Q: How can a small protein cover a greasy patch while satisfying the acidic side chains and exposed backbone around it? That is the problem on this bacterial RidA family protein.

Target: MSGIDWPVARLSADLGYPIPDYVPSPNRFLAARKAGNLVFVSSVTPRRSDGSEVSGKILVDVSVDAAKDAAKWCVANSLAALASVVDPTTVVGVVDMLVACNTAQEFGDHSEIADAASLHLEALFGAAGRHTRGAIGCASLVRNVCVVAKIVYEAM

Starting binder: SAVPKFTIIKILQALEKGNGEKAERYVARLVERGYSLESIEKGVKEAGDPELVEAFEKLIEEYKKKQ

Structure prediction before any mutation:
């Protein structure tokens, strides 16, 4: 087991607060959709509770450490969206995650950034938090954010 | 078995907002799914600050009376 200790105070210090409240948006897509035992959550940005986002290209505008923190914010925002659609007590684990990084062409450490999000999910769900994964680079992302994450959960 | 920390955090958030009814519903649903009260209490004590743990203990005493 990873051995990560996750008291609420320590989680809050890492993220600046516990899992945020979900704020609905008038998008033409759903925050999340359940299909059988799978819950597909729309991709999320690294928006903080104060409304700021971590923006810029990794290595150019955003350090790797800041991008790792942004990936953990994406996990937090994904969990908020999940909790807005399903009863949290039904959620048993994580199935899959795609992490898309706003990177310079020469950047090759996408997995290092995604690992921060993966470890966060594993801390929250234990062994059931282990998941399949993709980690890719992108030429651009919405509002120039440095990273987004797309996560599929299992709910019974 | 251990309750996922995600779910423990949702209980604690409900208590922090003063919504004991929601927190109790989460506890009841976890019990319905086969988690012991002991495992839920353990998760809360590991994750919660002392004030939230105290609020949770009062909720659990009331829940036990209803059983």

A: The starting binder lays its first helix against target I19, L79, P88, L124 and F125, and its second along the target's D87 to T90 stretch. All structures and binding effects here are computed predictions, with no experimental measurement behind them.

Q: What happens when the binder takes P to W at position 4, R to W at 29, L to Y at 30 and A to Y at 47?

A: The design comes out far behind in the prediction, with no reliable pose. R29 originally forms a salt bridge with target D87, and L30 rests on target T89. Bulky aromatics may crowd the interface, but their effects cannot be separated.

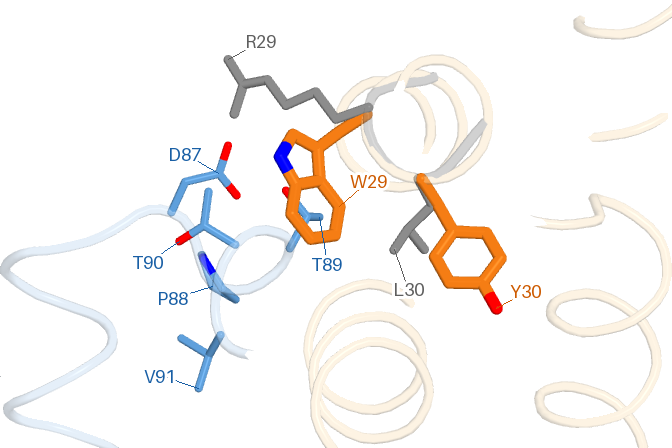
R to W at 29 and L to Y at 30, overlaid on the earlier pose near target D87 and T89, with old side chains gray, new ones orange and target residues blue. In every panel, a dashed line is a polar contact in that particular model; the description keeps to bonds found in a majority of the models.

Q: And F to I at position 6 alone?

A: It is predicted to be strongly deleterious. Binder F6 nestles among target I19, L79, P88, V91 and F125, whereas the isoleucine design finds no dependable placement. Hydrophobicity alone seems insufficient: a shorter, branched side chain probably cannot fill the space as the flat ring does.

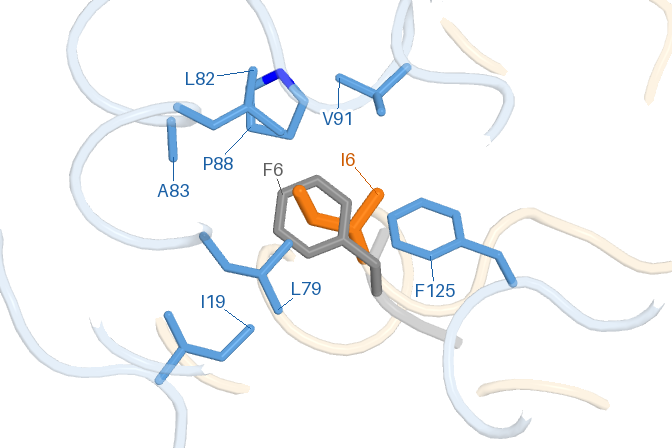
F to I at 6, overlaid on the earlier pose among target I19, L79, P88 and F125.

Q: What about A to V at position 47?

A: This is predicted to improve binding, and it becomes the current lead. In the third helix, A47 offers a backbone hydrogen bond to target V8. Valine instead packs against target L11 and L15, so the gain plausibly comes from covering those leucines.

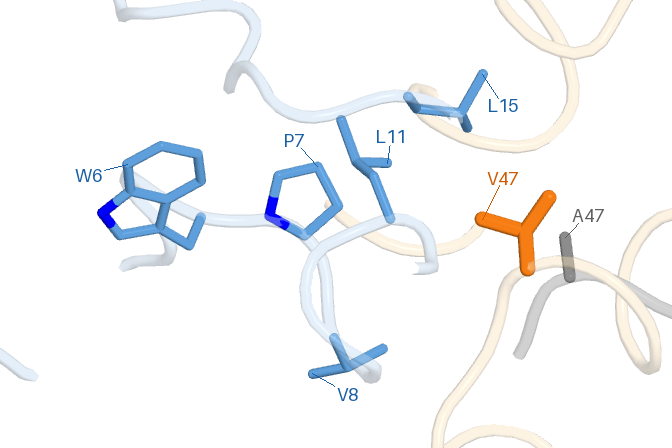
A to V at 47, with target V8, L11 and L15.

Q: How does that lead fare with L to I at position 12, Y to D at 26, R to Q at 33 and D to W at 49?

A: It is predicted to bind far more weakly, and its placement becomes uncertain. In the lead, Y26 lies against target P88 and T89, while R33 touches target T90 and hydrogen bonds to the M156 backbone. Losing either could matter, as could the added bulk at 49.

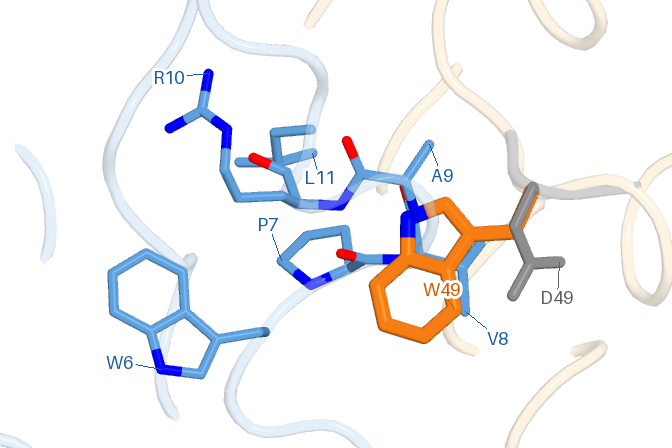
D to W at 49, overlaid on the earlier pose near target V8, A9 and R10.

Q: Take P to I at position 4, F to N at 6 and K to E at 17.

A: Together they are predicted to impair binding severely, leaving no trustworthy pose. Binder P4 rests on target F125, and K17 pairs with target D21, which glutamate would tend to repel. Putting polar asparagine in the greasy site of binder F6 is another likely cost.

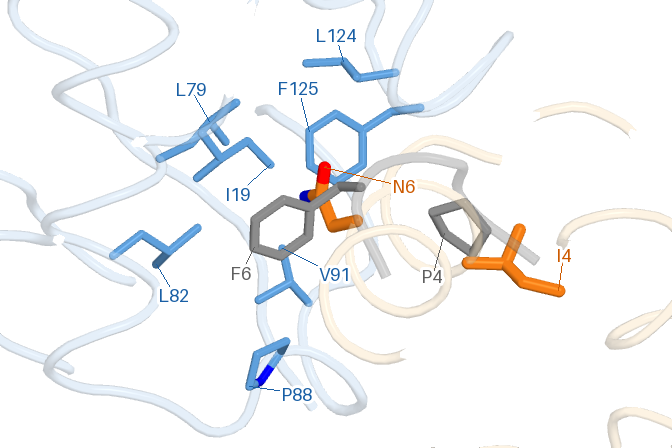
F to N at 6 and P to I at 4, overlaid on the earlier pose near target L79, L124 and F125.

Q: What does R to N at position 29 do by itself?

A: The design falls far behind in the prediction and has no convincing pose. R29 packs against target D87 and T89 and forms a salt bridge with D87. Asparagine is shorter and uncharged, which suggests that this version of the binder depends on arginine's reach or charge.

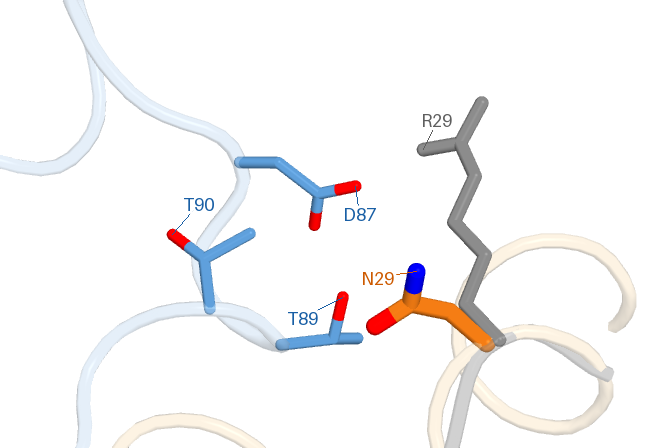
R to N at 29, overlaid on the earlier pose near target D87, T89 and T90.

Q: How about T to F at position 7, K to M at 10, E to A at 16 and E to D at 46?

A: This design is predicted to bind far more tightly and becomes the current lead, substitutions all retained. Binder F7 gives up threonine's hydrogen bond to the target P88 backbone but still packs on T89. Binder M10 keeps lysine's contact with target P88 and adds I19, A16 meets target L11, and D46 makes no lasting contact.

The pose shifts, bringing binder F6 against target L124 and giving R33 a hydrogen bond to the target T89 backbone, while some other packing is lost. A less charged, greasier first helix may suit this patch, though no single substitution can take the credit.

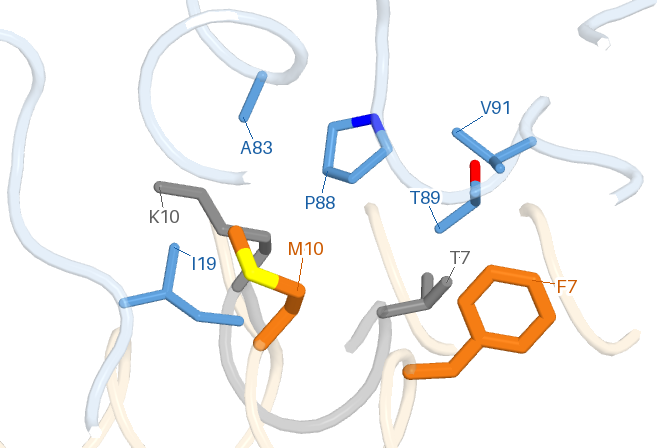
T to F at 7 and K to M at 10, with target I19, P88 and T89.

Q: What follows from K to L at position 5, N to D at 19 and R to N at 29?

A: The design comes out ahead in the prediction, and the whole set passes into the current lead. Binder L5 preserves lysine's packing and backbone hydrogen bond with target L124 and also reaches target L15. Binder position 19 stays off the interface.

N29 hydrogen bonds to target D87 and T89, and in the shifted pose binder R25 takes over the salt bridge with D87. That replacement may explain why a substitution so costly on its own earlier is tolerated here.

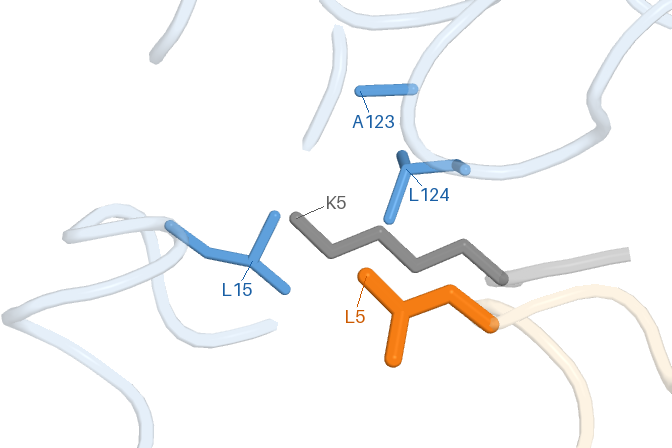
K to L at 5, with target L15, A123 and L124.

Q: And I to K at position 8, M to F at 10 and A to V at 16?

A: The set is predicted to be strongly deleterious. Binder F10 extends methionine's contact with target P88 to I19 and A83, V16 touches target P7, and position 8 stays clear of the target. However, binder F6 loses target I19 and binder F7 loses target V91. The added ring may disturb its neighbours, or lysine may unsettle the binder's own fold.

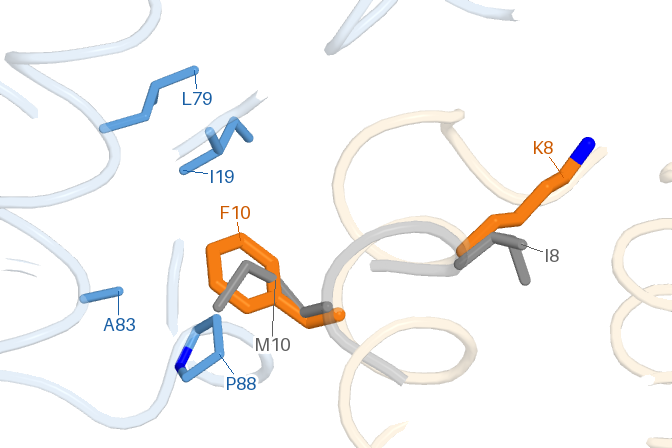
M to F at 10 and I to K at 8, with target I19, A83 and P88.

Q: In the second helix, what about R to H at position 25, Y to L at 26, N to I at 29 and R to F at 33?

A: Binding is predicted to be much weaker, with no settled pose. The substitutions remove the side chains that bond to target D87, T89 and the V91 backbone, along with the ring lying on target P88. The mostly nonpolar replacements probably leave this polar edge unsatisfied.

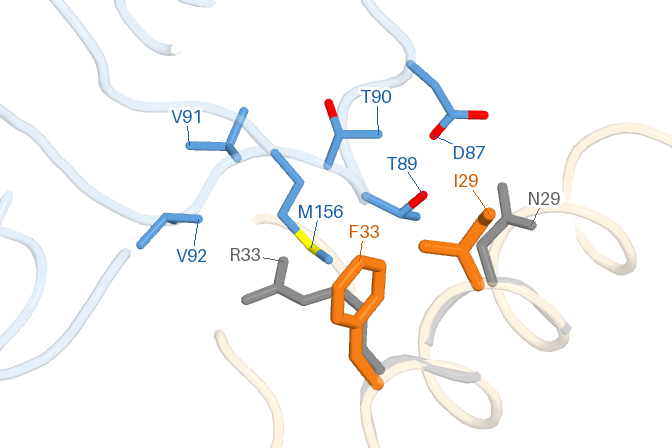
R to F at 33 and N to I at 29, overlaid on the earlier pose near target D87, T89, V91 and M156.

Q: Consider F to W at position 6, V to T at 47 and L to M at 52.

A: This comes out far behind in the prediction. The binder's tryptophan gains a hydrogen bond to the target P88 backbone but lacks phenylalanine's contacts with target I19 and V91. T47 trades packing on target L11 for a backbone hydrogen bond with target R10, and M52 newly touches target W6. Binder N29 also loses its bond to target D87. The gains apparently do not repay the losses.

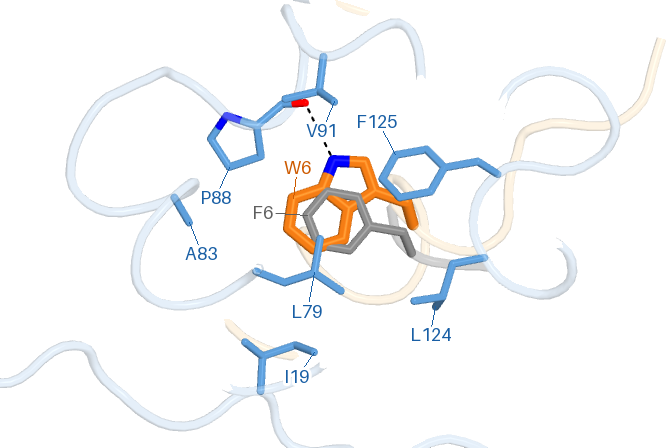
F to W at 6, with target I19, P88, V91 and F125.

Q: What of F to Y at position 6, K to F at 17, R to E at 33 and D to N at 49?

A: They are predicted to impair binding greatly. Tyrosine keeps phenylalanine's contacts, though burying its hydroxyl could carry a cost. Clearer losses lie elsewhere in the shifted pose. F17 touches target V8 but cannot pair with target D21, E33 lacks arginine's bonds to the target T89 and V91 backbone, and N49 comes away from target R10.

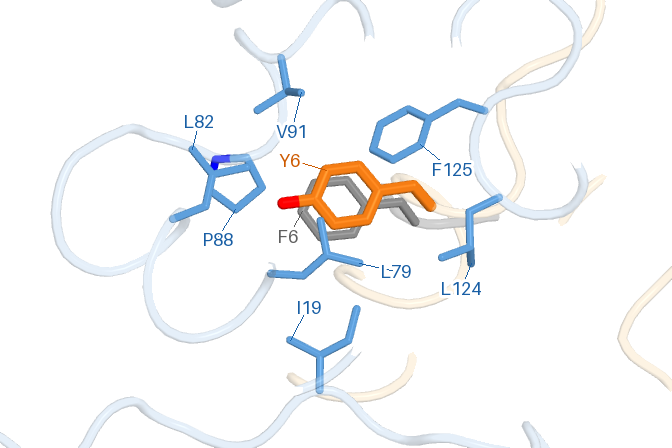
F to Y at 6, with target I19, L79, P88 and F125.

Q: Suppose the binder takes L to F at position 5, F to I at 6, F to N at 7 and R to Y at 25.

A: It is predicted to bind far more weakly, and no pose is credible. Isoleucine at 6 is already costly alone in the starting design. This set also removes the ring covering target P88, T89 and V91 and the charge paired with target D87, so it says little about position 5.

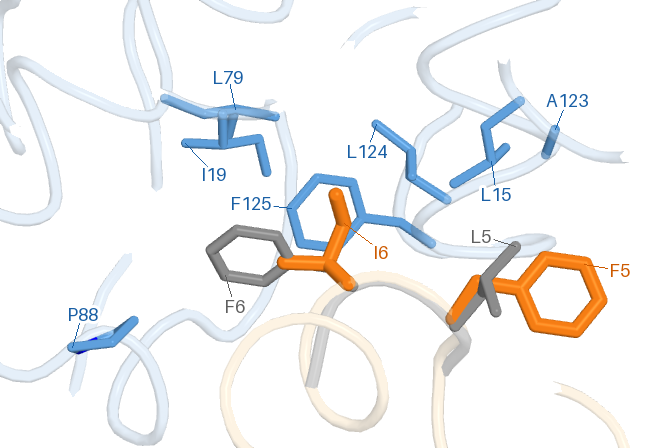
F to I at 6 and L to F at 5, overlaid on the earlier pose near target L15, L124 and F125.

Q: Then what does L to F at position 5 do alone?

A: It is predicted to be neutral, so the current lead stands. Phenylalanine keeps leucine's contacts with target L15 and L124, including the backbone hydrogen bond, and adds target L11, while binder I9 loses L15. The position seems to have room for either side chain.

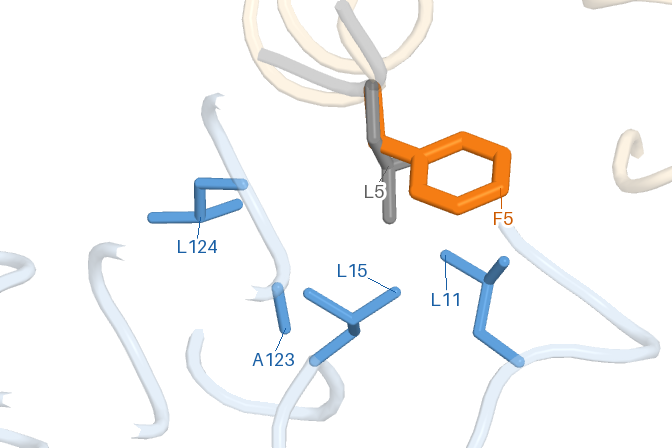
L to F at 5, with target L11, L15 and L124.

Q: And A to V at position 16 alone?

A: The prediction is essentially unchanged, and alanine stays. Neither residue holds a steady contact with the target, though the pose shifts and binder M10 reaches target I19. This suggests that the earlier loss in a design containing V16 involves the substitutions at 8 or 10.

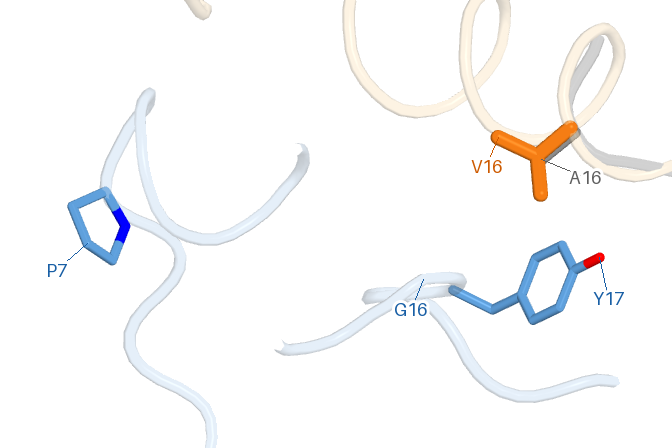
A to V at 16, with target P7, G16 and Y17.

Q: What about R to L at position 33?

A: That single substitution is predicted to be highly deleterious. R33 hydrogen bonds to the backbone of target T89 and V91 and packs against target M156. Leucine only grazes T89, and binder F7 also loses V91. Arginine's long reach and hydrogen bond donors appear to secure this edge.

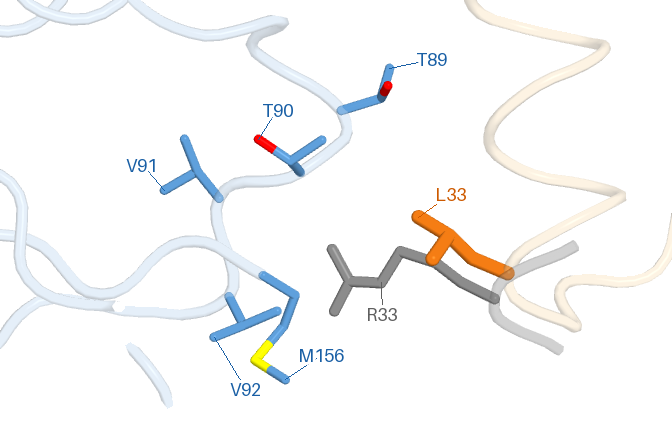
R to L at 33, with target T89, V91 and M156.

Q: How do P to M at position 4, L to W at 5 and R to S at 33 fare?

A: The design lands far behind in the prediction, without a reliable pose. Serine is too short to reproduce arginine's bonds, which could be enough to explain it. Replacing binder P4 against target F125, or enlarging the side chain beside target L15 and L124, may contribute.

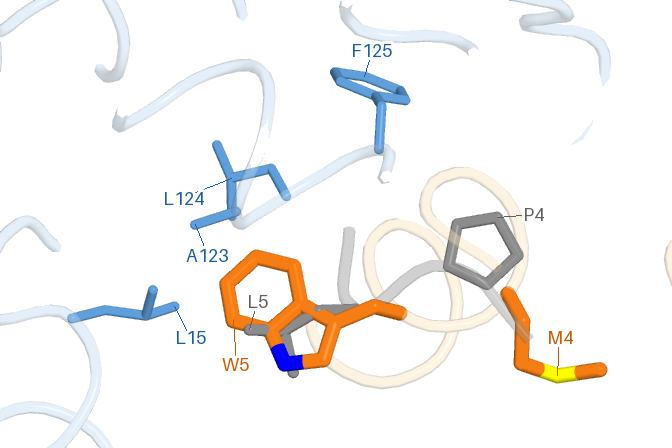
L to W at 5 and P to M at 4, overlaid on the earlier pose near target L15, L124 and F125.

Q: What happens with L to F at position 5, L to W at 12, P to K at 50 and E to F at 51?

A: This is predicted to bind more weakly. Binder F5 retains leucine's contacts, and the other positions hardly meet the target before or after. The pose shifts and binder F7 loses target V91, but the contacts offer no clear cause. Since F5 alone is neutral, the other substitutions are likelier suspects.

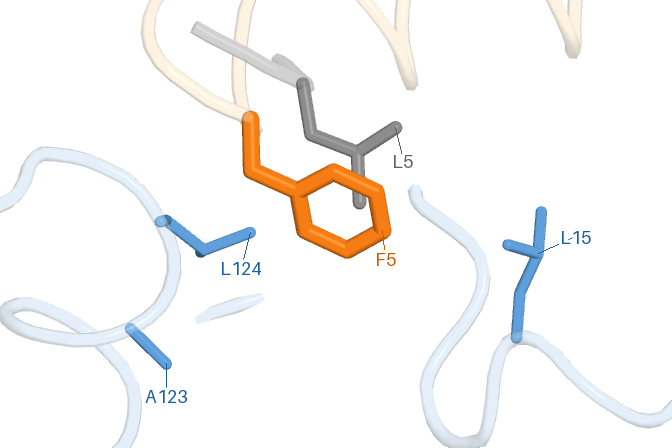
L to F at 5, with target L15, A123 and L124.

Q: And L to I at position 5, L to Q at 30 and L to I at 52?

A: The combination is predicted to impair binding sharply. Binder I5 keeps leucine's contacts, Q30 exchanges packing on target T89 for a hydrogen bond to its backbone, and I52 newly touches target P7. As the pose shifts, binder F6 and F7 both lose target V91, and F7 leaves target P88 for F125. Poorer seating of these rings may be the cost.

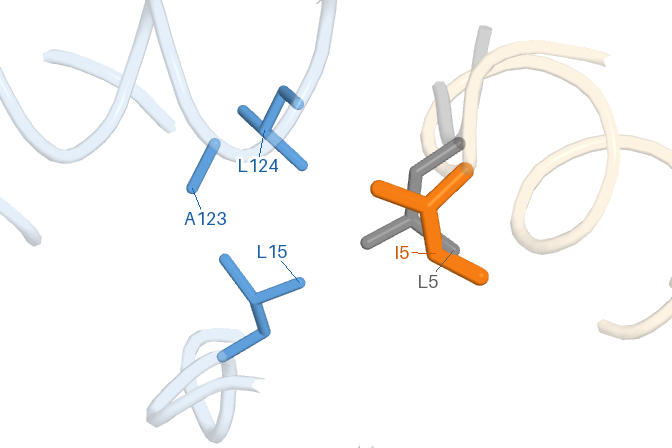
L to I at 5, with target L15, A123 and L124.

Q: Which design is best overall?

A: It is the lead carrying L5, F7, M10, A16, D19, N29, D46 and V47. It comes out far ahead of the start in the prediction, and its interface is modelled with confidence.

Final binder: SAVPLFFIIMILQALAKGDGEKAERYVANLVERGYSLESIEKGVKDVGDPELVEAFEKLIEEYKKKQ

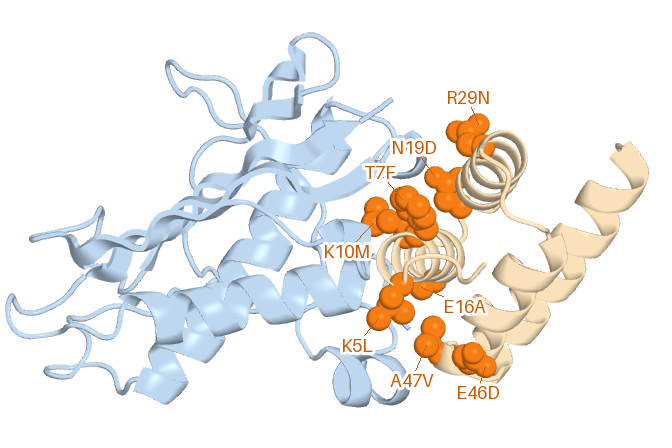
The final complex, with the target pale blue, the binder pale orange and side chains that differ from the start as orange spheres.

Q: So what does this target want from a binder?

A: The predictions favor a hydrophobic first helix centred on binder F6, seated among target I19, L79, P88, V91, L124 and F125. Leucine or phenylalanine at 5 covers target L15 and L124, and valine at 47 reaches target L11. Binder F7 and M10 cover the surface around target P88, though their support comes from a combined change.

Around that core, the predictions favor polar partners: arginine at 33 for the target T89 and V91 backbone, and a positive charge for target D87, supplied from position 29 or 25. Binder K17 pairs with target D21, and Y26 and L30 rest on target T89, although none of these is changed in isolation.

They argue against replacing F6 or R33, leaving target D87 without a charged partner, and accepting new peripheral contacts that come with poorer seating of the rings at 6 and 7.